# Tuning a nanobody against a SmpA / OmlA family protein

The target is a SmpA / OmlA family protein from Flavobacteriaceae, possibly just one domain of it. The site in question spans helical residues, an adjoining loop and neighboring strands, with a mix of hydrophobic, polar and charged side chains.

Target sequence: MKFRILTLILIILTSCINETKFDSEVWNKKGVDWQVTDFREKMVADLIKSDTLIGLNKIELFELIGKPGREFDNKLEYLVREKYEWNVDPEYIKYLWVDLDKNGIVTNCYLEKTR

Starting nanobody: QVQLVESGGGVVQPGRSLRLSCAASGSVSSIAVMGWYRQAPGKQRELVASIKSKLGIKNYADSVKGRFTISRDNSKNTMYLQMNSLKPEDTAVYYCYALSRRDYDYYSSRADEYWGQGTQVTVSS

Here is the predicted structure of the unmutated complex.
Amino acid sequence: MKFRILTLILIILTSCINETKFDSEVWNKKGVDWQVTDFREKMVADLIKSDTLIGLNKIELFELIGKPGREFDNKLEYLVREKYEWNVDPEYIKYLWVDLDKNGIVTNCYLEKTR
Amino acid sequence: QVQLVESGGGVVQPGRSLRLSCAASGSVSSIAVMGWYRQAPGKQRELVASIKSKLGIKNYADSVKGRFTISRDNSKNTMYLQMNSLKPEDTAVYYCYALSRRDYDYYSSRADEYWGQGTQVTVSS
């Protein structure tokens, strides 16, 4: 019984190790090679579940996570990660999408993974 | 499942003050943001002030900064808008507003909008 409880605790702890707390300064570092850097990928889940983005206007949003890479139809796209395999083709690309309502207020955010 | 009830509107002279109240009920623990919007005749509804539940961060439209103050009484689940130095251009219907969380996971966070009935504020000389 004690070994099973310890095993469950270890599984929970290892799941948390790959996630970091959101830090706006780290998120906004310039000169980052996103092909080899995972800073945003490690903190994006905390950013989403902390409920920090919901309710921000564009000015507040851009202060917190910077300008988006693309914007169209009140949807903002933020590069989170480009991960490459040995053969230089991307294994995946992750984007954070931020949706604005008609008043420019964030109402949704979600992570998208592509190949 | 959030209900918002507003009070405190009225007719006042320029330079005077009003205090709006918004009582929230229902799933109040799910509220991420509360705030005030206003709509003047022939204009789009605009954000006046907001307060975020988790961090207590307040935001104001440029047109009301230094004159209006948003506050919250957590014991009564009531939000207030103190409106000082009122001007004729502040004349509008004022709406209480809330963003209430629906669900989230590692991949998404979503919210639903809730609105009060509106209260008229008229500033006339």

Both chains are numbered sequentially, without an antibody numbering scheme. All structures and binding changes here were computed by a model, and none was measured. The starting nanobody had no reliable pose on the target, and each variant was built on the running best and compared with it. Substitutions always refer to the binder.

1. With S108I in CDR3, the binder's predicted engagement with the target was impaired. A small polar side chain became a branched hydrophobic one, but neither version settled into a dependable pose, so no contact explained the drop.

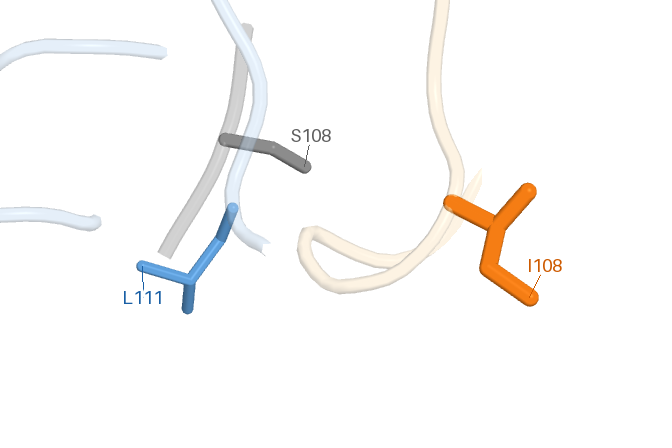
S108I near target L111, with the old binder laid onto the new pose, the old side chain in gray, the new one in orange and target residues in blue. Throughout, dashed lines are the polar contacts of just the one model drawn; the text counts only contacts that most of the models share.

2. Y97F, at the base of CDR3, made the nanobody bind worse in the model. It removed only a hydroxyl group. The placement was uncertain before and after, leaving the cause open.

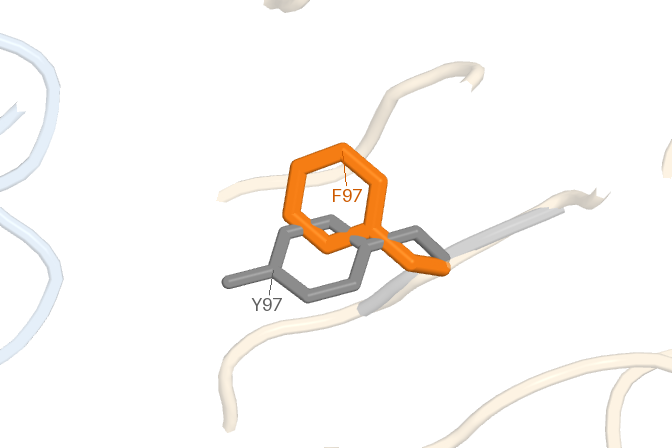
Y97F with the old binder laid onto the new pose and no target residue close enough to draw.

3. The next change was L99Q in CDR3, and the predicted outcome was a decline. A polar amide replaced a hydrophobic side chain, again without a pose firm enough to interpret.

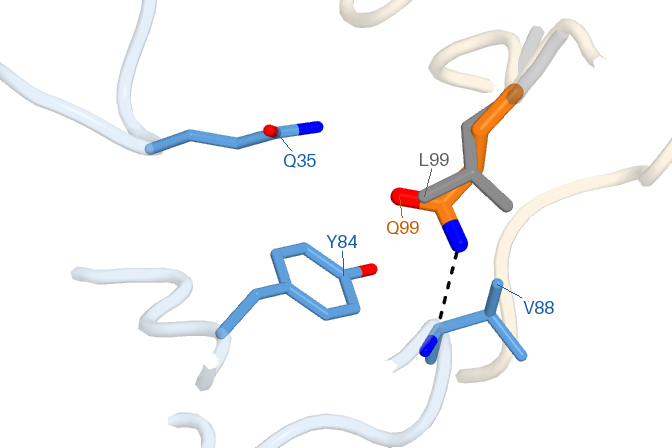
L99Q near target Q35, Y84 and V88, with the old binder laid onto the new pose.

4. When the binder took on L99G, its expected engagement weakened. Glycine removes the side chain and loosens the backbone. Either could have mattered, but the complex remained too uncertain to tell.

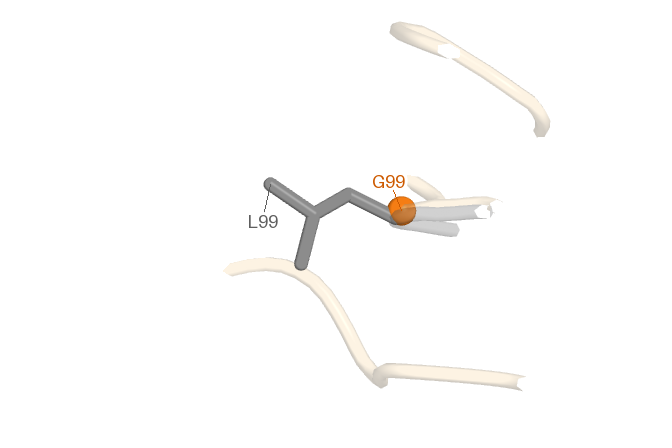
L99G with the old binder laid onto the new pose and no target residue within drawing range.

5. Y97W made for a poorer predicted binder. The larger ring produced no trustworthy pose, just as phenylalanine had not, and the starting sequence remained the running best.

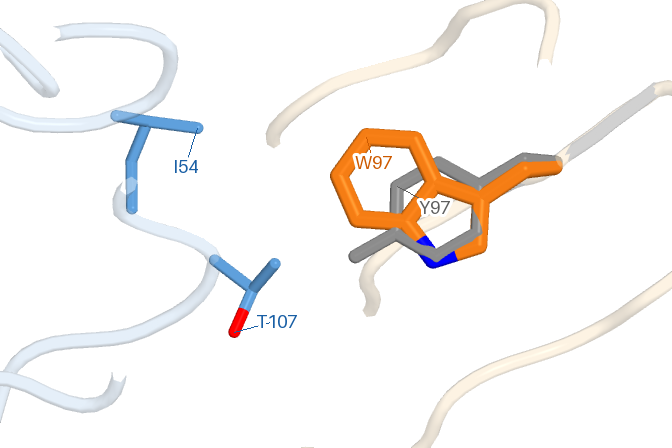
Y97W near target I54 and T107, with the old binder laid onto the new pose.

6. R110Y was introduced in CDR3, and computed binding improved. The nanobody now had a credible pose, although Y110 itself only grazed target N108. So light a contact hardly explained the gain; replacing a flexible, positive side chain with a neutral ring may have helped the rest of the loop settle. This variant became the running best.

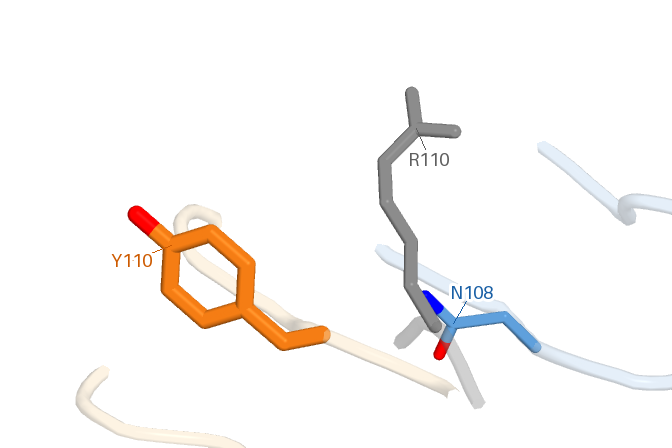
R110Y beside target N108, with the old binder laid onto the new pose.

7. With Y107A added to R110Y, modelled engagement was impaired. The CDR3 tyrosine had rested against L111 and E112 on a target strand, and with alanine the pose became unreliable. A methyl group probably could not cover the same surface.

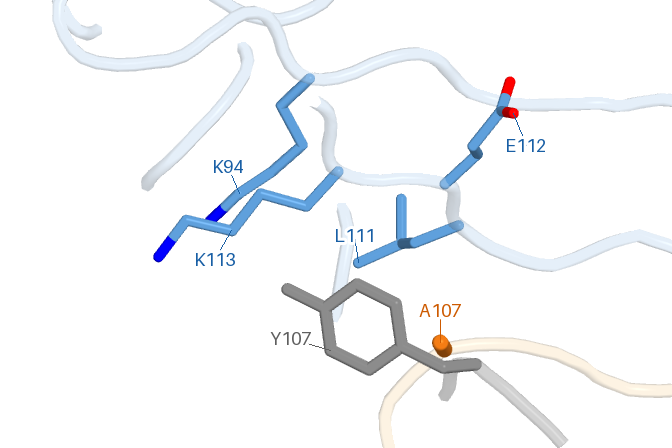
Y107A near target K94, L111, E112 and K113, with the variant laid onto the earlier design's pose.

8. E113K in CDR3 made the nanobody bind far worse in the prediction. Binder E113 had leaned on target T107 and sat close to the like-charged D101, so reversing the charge looked attractive on paper. Instead, the model could no longer place the binder. Nearby target K102 may have disfavored lysine, but the contacts did not establish that.

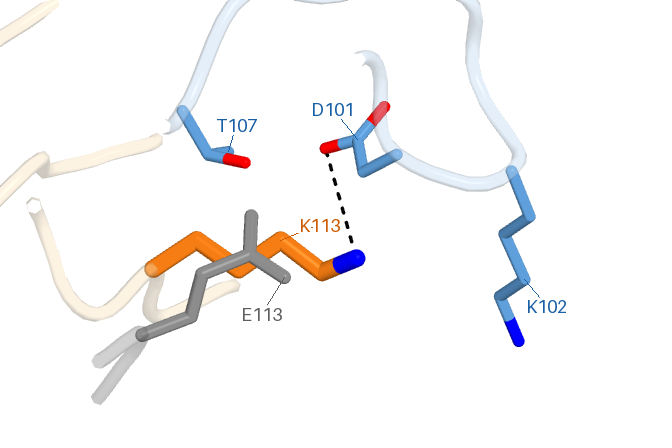
E113K with target D101, K102 and T107.

9. The binder received L99D, and the expected result was a steep decline. In the running best, L99 lay against target I54 and T107; with aspartate, no dependable pose remained. Putting a charge against that largely nonpolar patch was probably costly.

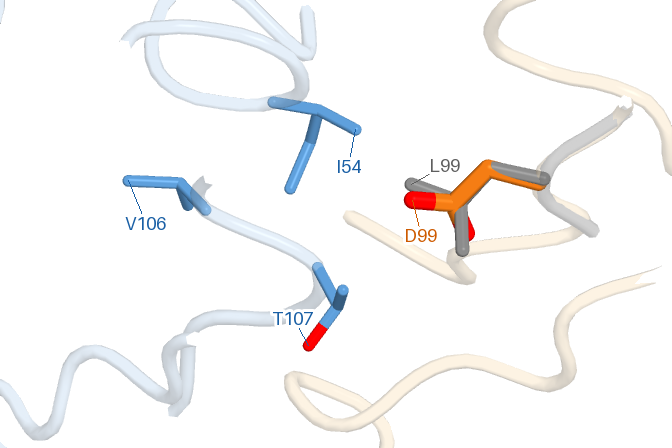
L99D near target I54, V106 and T107, with the variant laid onto the earlier design's pose.

10. Once the binder carried Y107F, its predicted engagement fell sharply. Phenylalanine kept the ring that had met target L111 and E112, yet the pose lost its certainty. That pointed to a role for the hydroxyl, although no hydrogen bond from it had been identified.

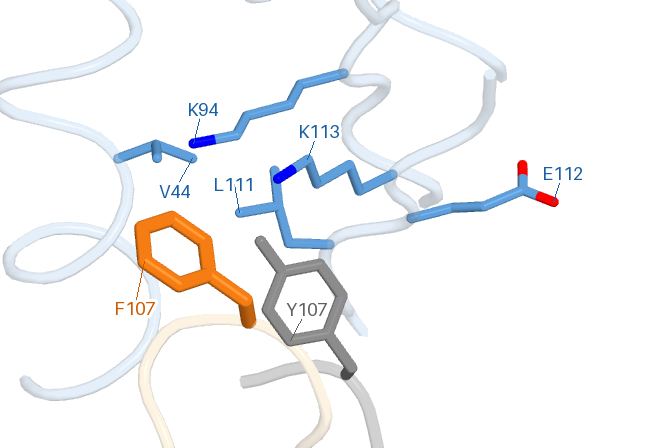
Y107F with target V44, K94, L111, E112 and K113.

11. Y107H left the nanobody binding worse in the model. Histidine offered a smaller ring with polar atoms, but it did not preserve a clear pose against target L111 and E112. Being both aromatic and polar was apparently not enough.

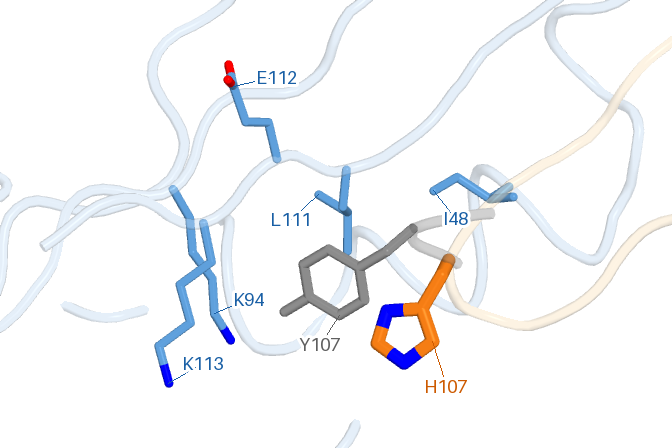
Y107H with target I48, K94, L111, E112 and K113.

12. The same position was changed with Y107W, and the computed outcome was a large decline. The tyrosine's packing on target L111 and E112 again gave way to an uncertain placement. With smaller, similar and larger side chains all faring worse, the position seemed to need tyrosine's particular shape and chemistry. Why alanine and histidine cost less than phenylalanine and tryptophan was unexplained.

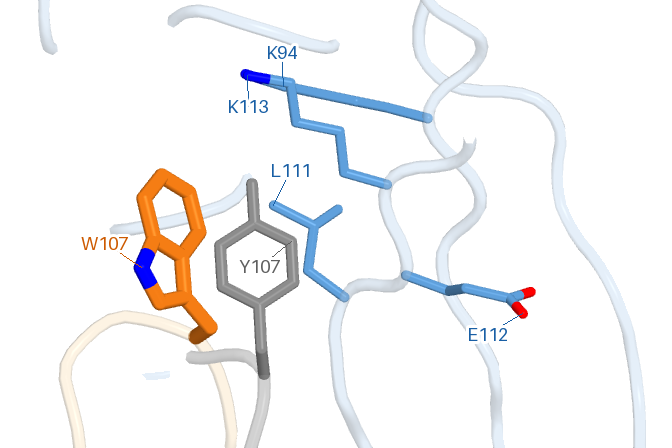
Y107W with target K94, L111, E112 and K113.

13. With L99Y, expected engagement was severely impaired. No reliable pose survived the swap, perhaps because a rigid ring could not fit where leucine met target I54 and T107. Together with the glutamine, glycine and aspartate variants, this suggested a preference for a medium-sized aliphatic side chain.

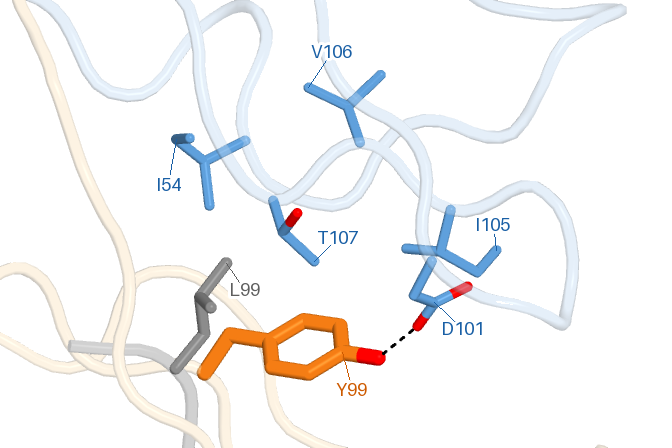
L99Y with target I54, D101, I105, V106 and T107.

14. K52Q in CDR2 made the nanobody a far better predicted binder. Like lysine, glutamine hydrogen-bonded to the backbone of target T52 and I54, but the surroundings shifted. Binder A32 came to rest on target I54, and binder I57 on target L56. Binder K54 moved onto target T52, giving up its packing and salt bridge with D51 and its hydrogen bond to the K49 backbone. A shorter, neutral donor may have let the binder sit more snugly on this loop, outweighing those losses. K52Q joined R110Y in the running best.

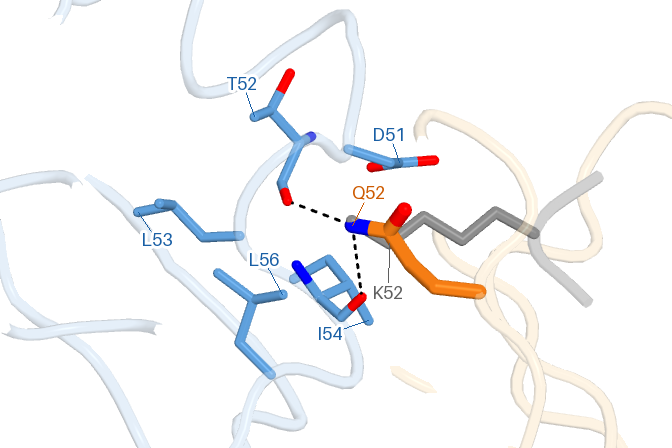
K52Q with target D51, T52, L53, I54 and L56.

15. V33L was made in CDR1, and the modelled result was an improvement. Valine had touched target I54, whereas leucine lay against G55, and binder framework residue L47 gained a contact with target N103. Glycine leaves its backbone exposed, which plausibly suited the longer side chain. V33L was carried forward.

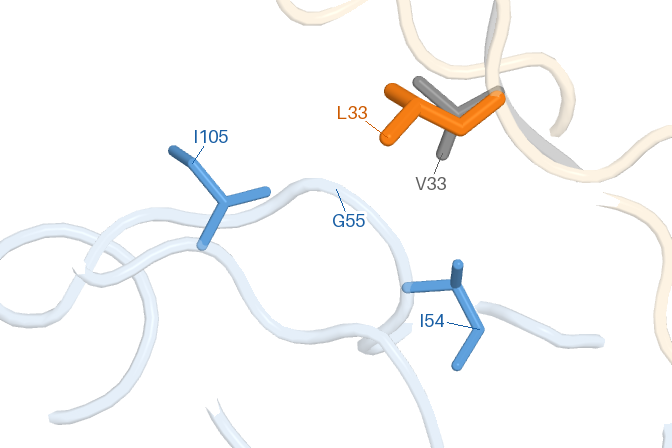
V33L with target I54, G55 and I105.

16. When the binder took on A111S in CDR3, its predicted engagement was essentially preserved. Alanine had packed against target N108, while serine hydrogen-bonded to the T107 backbone. Binder R101 gained packing on target D51 but lost its hydrogen bonds to the I48 and C109 backbone. The gains and losses seemed to cancel, and alanine stayed.

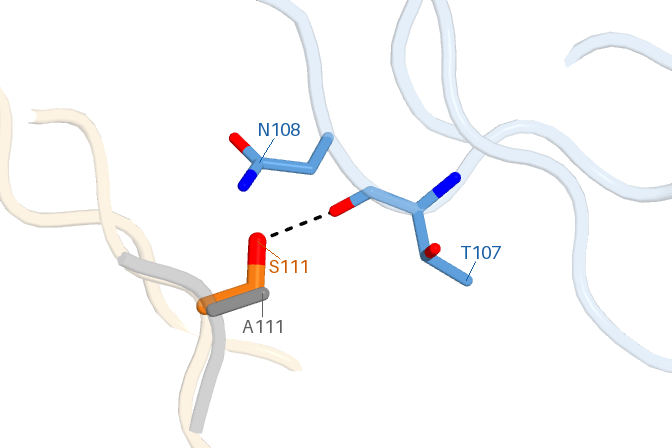
A111S with target T107 and N108.

17. Y106E in CDR3 left the nanobody binding about the same in the model. Glutamate kept the packing on target A45, I48 and L111 and the backbone-to-backbone hydrogen bond with L111, but lost K49 and came near the like-charged E19. Binder R101 picked up packing on target D51 while losing its packing on N108 and its bond to the C109 backbone. The tolerance suggested that the main chain and inner side chain mattered more here than the ring. The substitution was not kept.

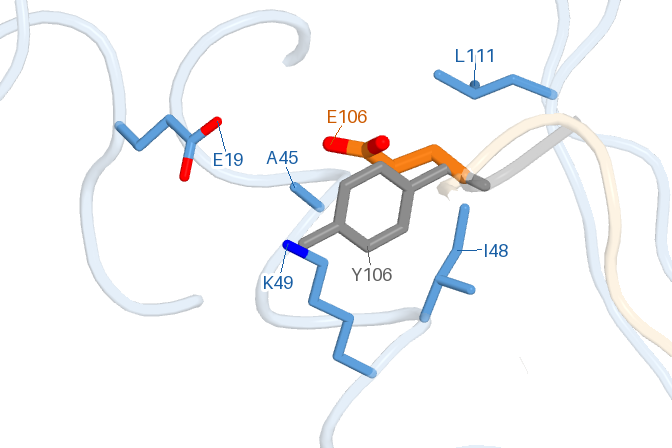
Y106E with target E19, A45, I48, K49 and L111.

18. S108A was made in CDR3, and the expected outcome was no real change. Neither serine nor alanine touched the target consistently, so the hydroxyl appeared dispensable. Isoleucine had fared worse here, though in the starting sequence. The running best kept serine.

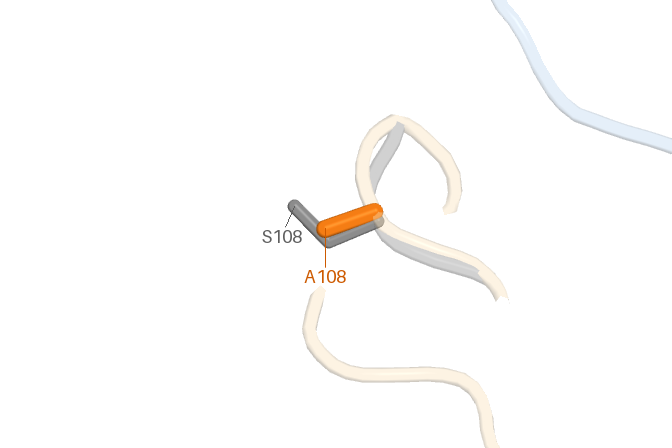
S108A, with no target residue near enough to be shown.

19. With A32L in CDR1, predicted engagement was greatly impaired. Leucine touched target D51 and I54 just as alanine had, but other contacts rearranged. Binder I57 moved from target L56 to E60, and binder K54 gained packing on D51. Binder N59 traded its hydrogen bond with target E60 for packing on I105, and binder R101 lost its bond to the I48 backbone. The extra bulk probably wedged the binder out of its closer fit, and the variant was dropped.

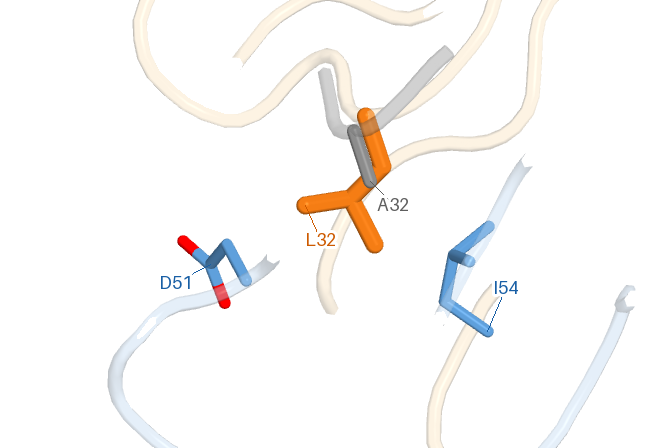
A32L with target D51 and I54.

The best design overall was V33L/K52Q/R110Y, which had a confidently modelled interface and far better predicted binding than the start.

Final nanobody: QVQLVESGGGVVQPGRSLRLSCAASGSVSSIALMGWYRQAPGKQRELVASIQSKLGIKNYADSVKGRFTISRDNSKNTMYLQMNSLKPEDTAVYYCYALSRRDYDYYSSYADEYWGQGTQVTVSS

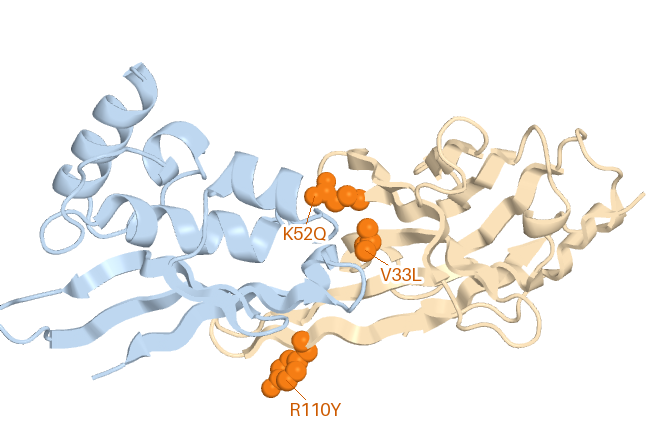
The final complex, with the target in pale blue, the binder in pale orange and the side chains that differ from the start as orange spheres.

Around the target's D51–L56 loop, the predictions favored a close fit from CDR1 and CDR2: a small alanine at binder position 32, leucine at 33 over target G55, and neutral glutamine at 52 to bond with the loop's backbone. Binder I57 covered target L56, while binder N59 hydrogen-bonded to target N57 and E60.

Along the target's strands, the predictions favored leucine at binder position 99 against T107 and, specifically, tyrosine at 107 against L111, E112 and K113. They also preferred tyrosine to arginine at 110, despite little direct contact. Binder R101 linked the two regions through a salt bridge with target D51 and hydrogen bonds to I48, N108 and C109, and binder S109 also bonded to N108 and C109, though neither binder residue was varied. Binder position 106 paired its backbone with target L111 and accepted glutamate, while 108 and 111 tolerated swaps between alanine and serine.

The changes the predictions argued against were added bulk at binder position 32, lysine at 52 or 113, and every replacement tried for L99 or Y107, including even the conservative step from tyrosine to phenylalanine.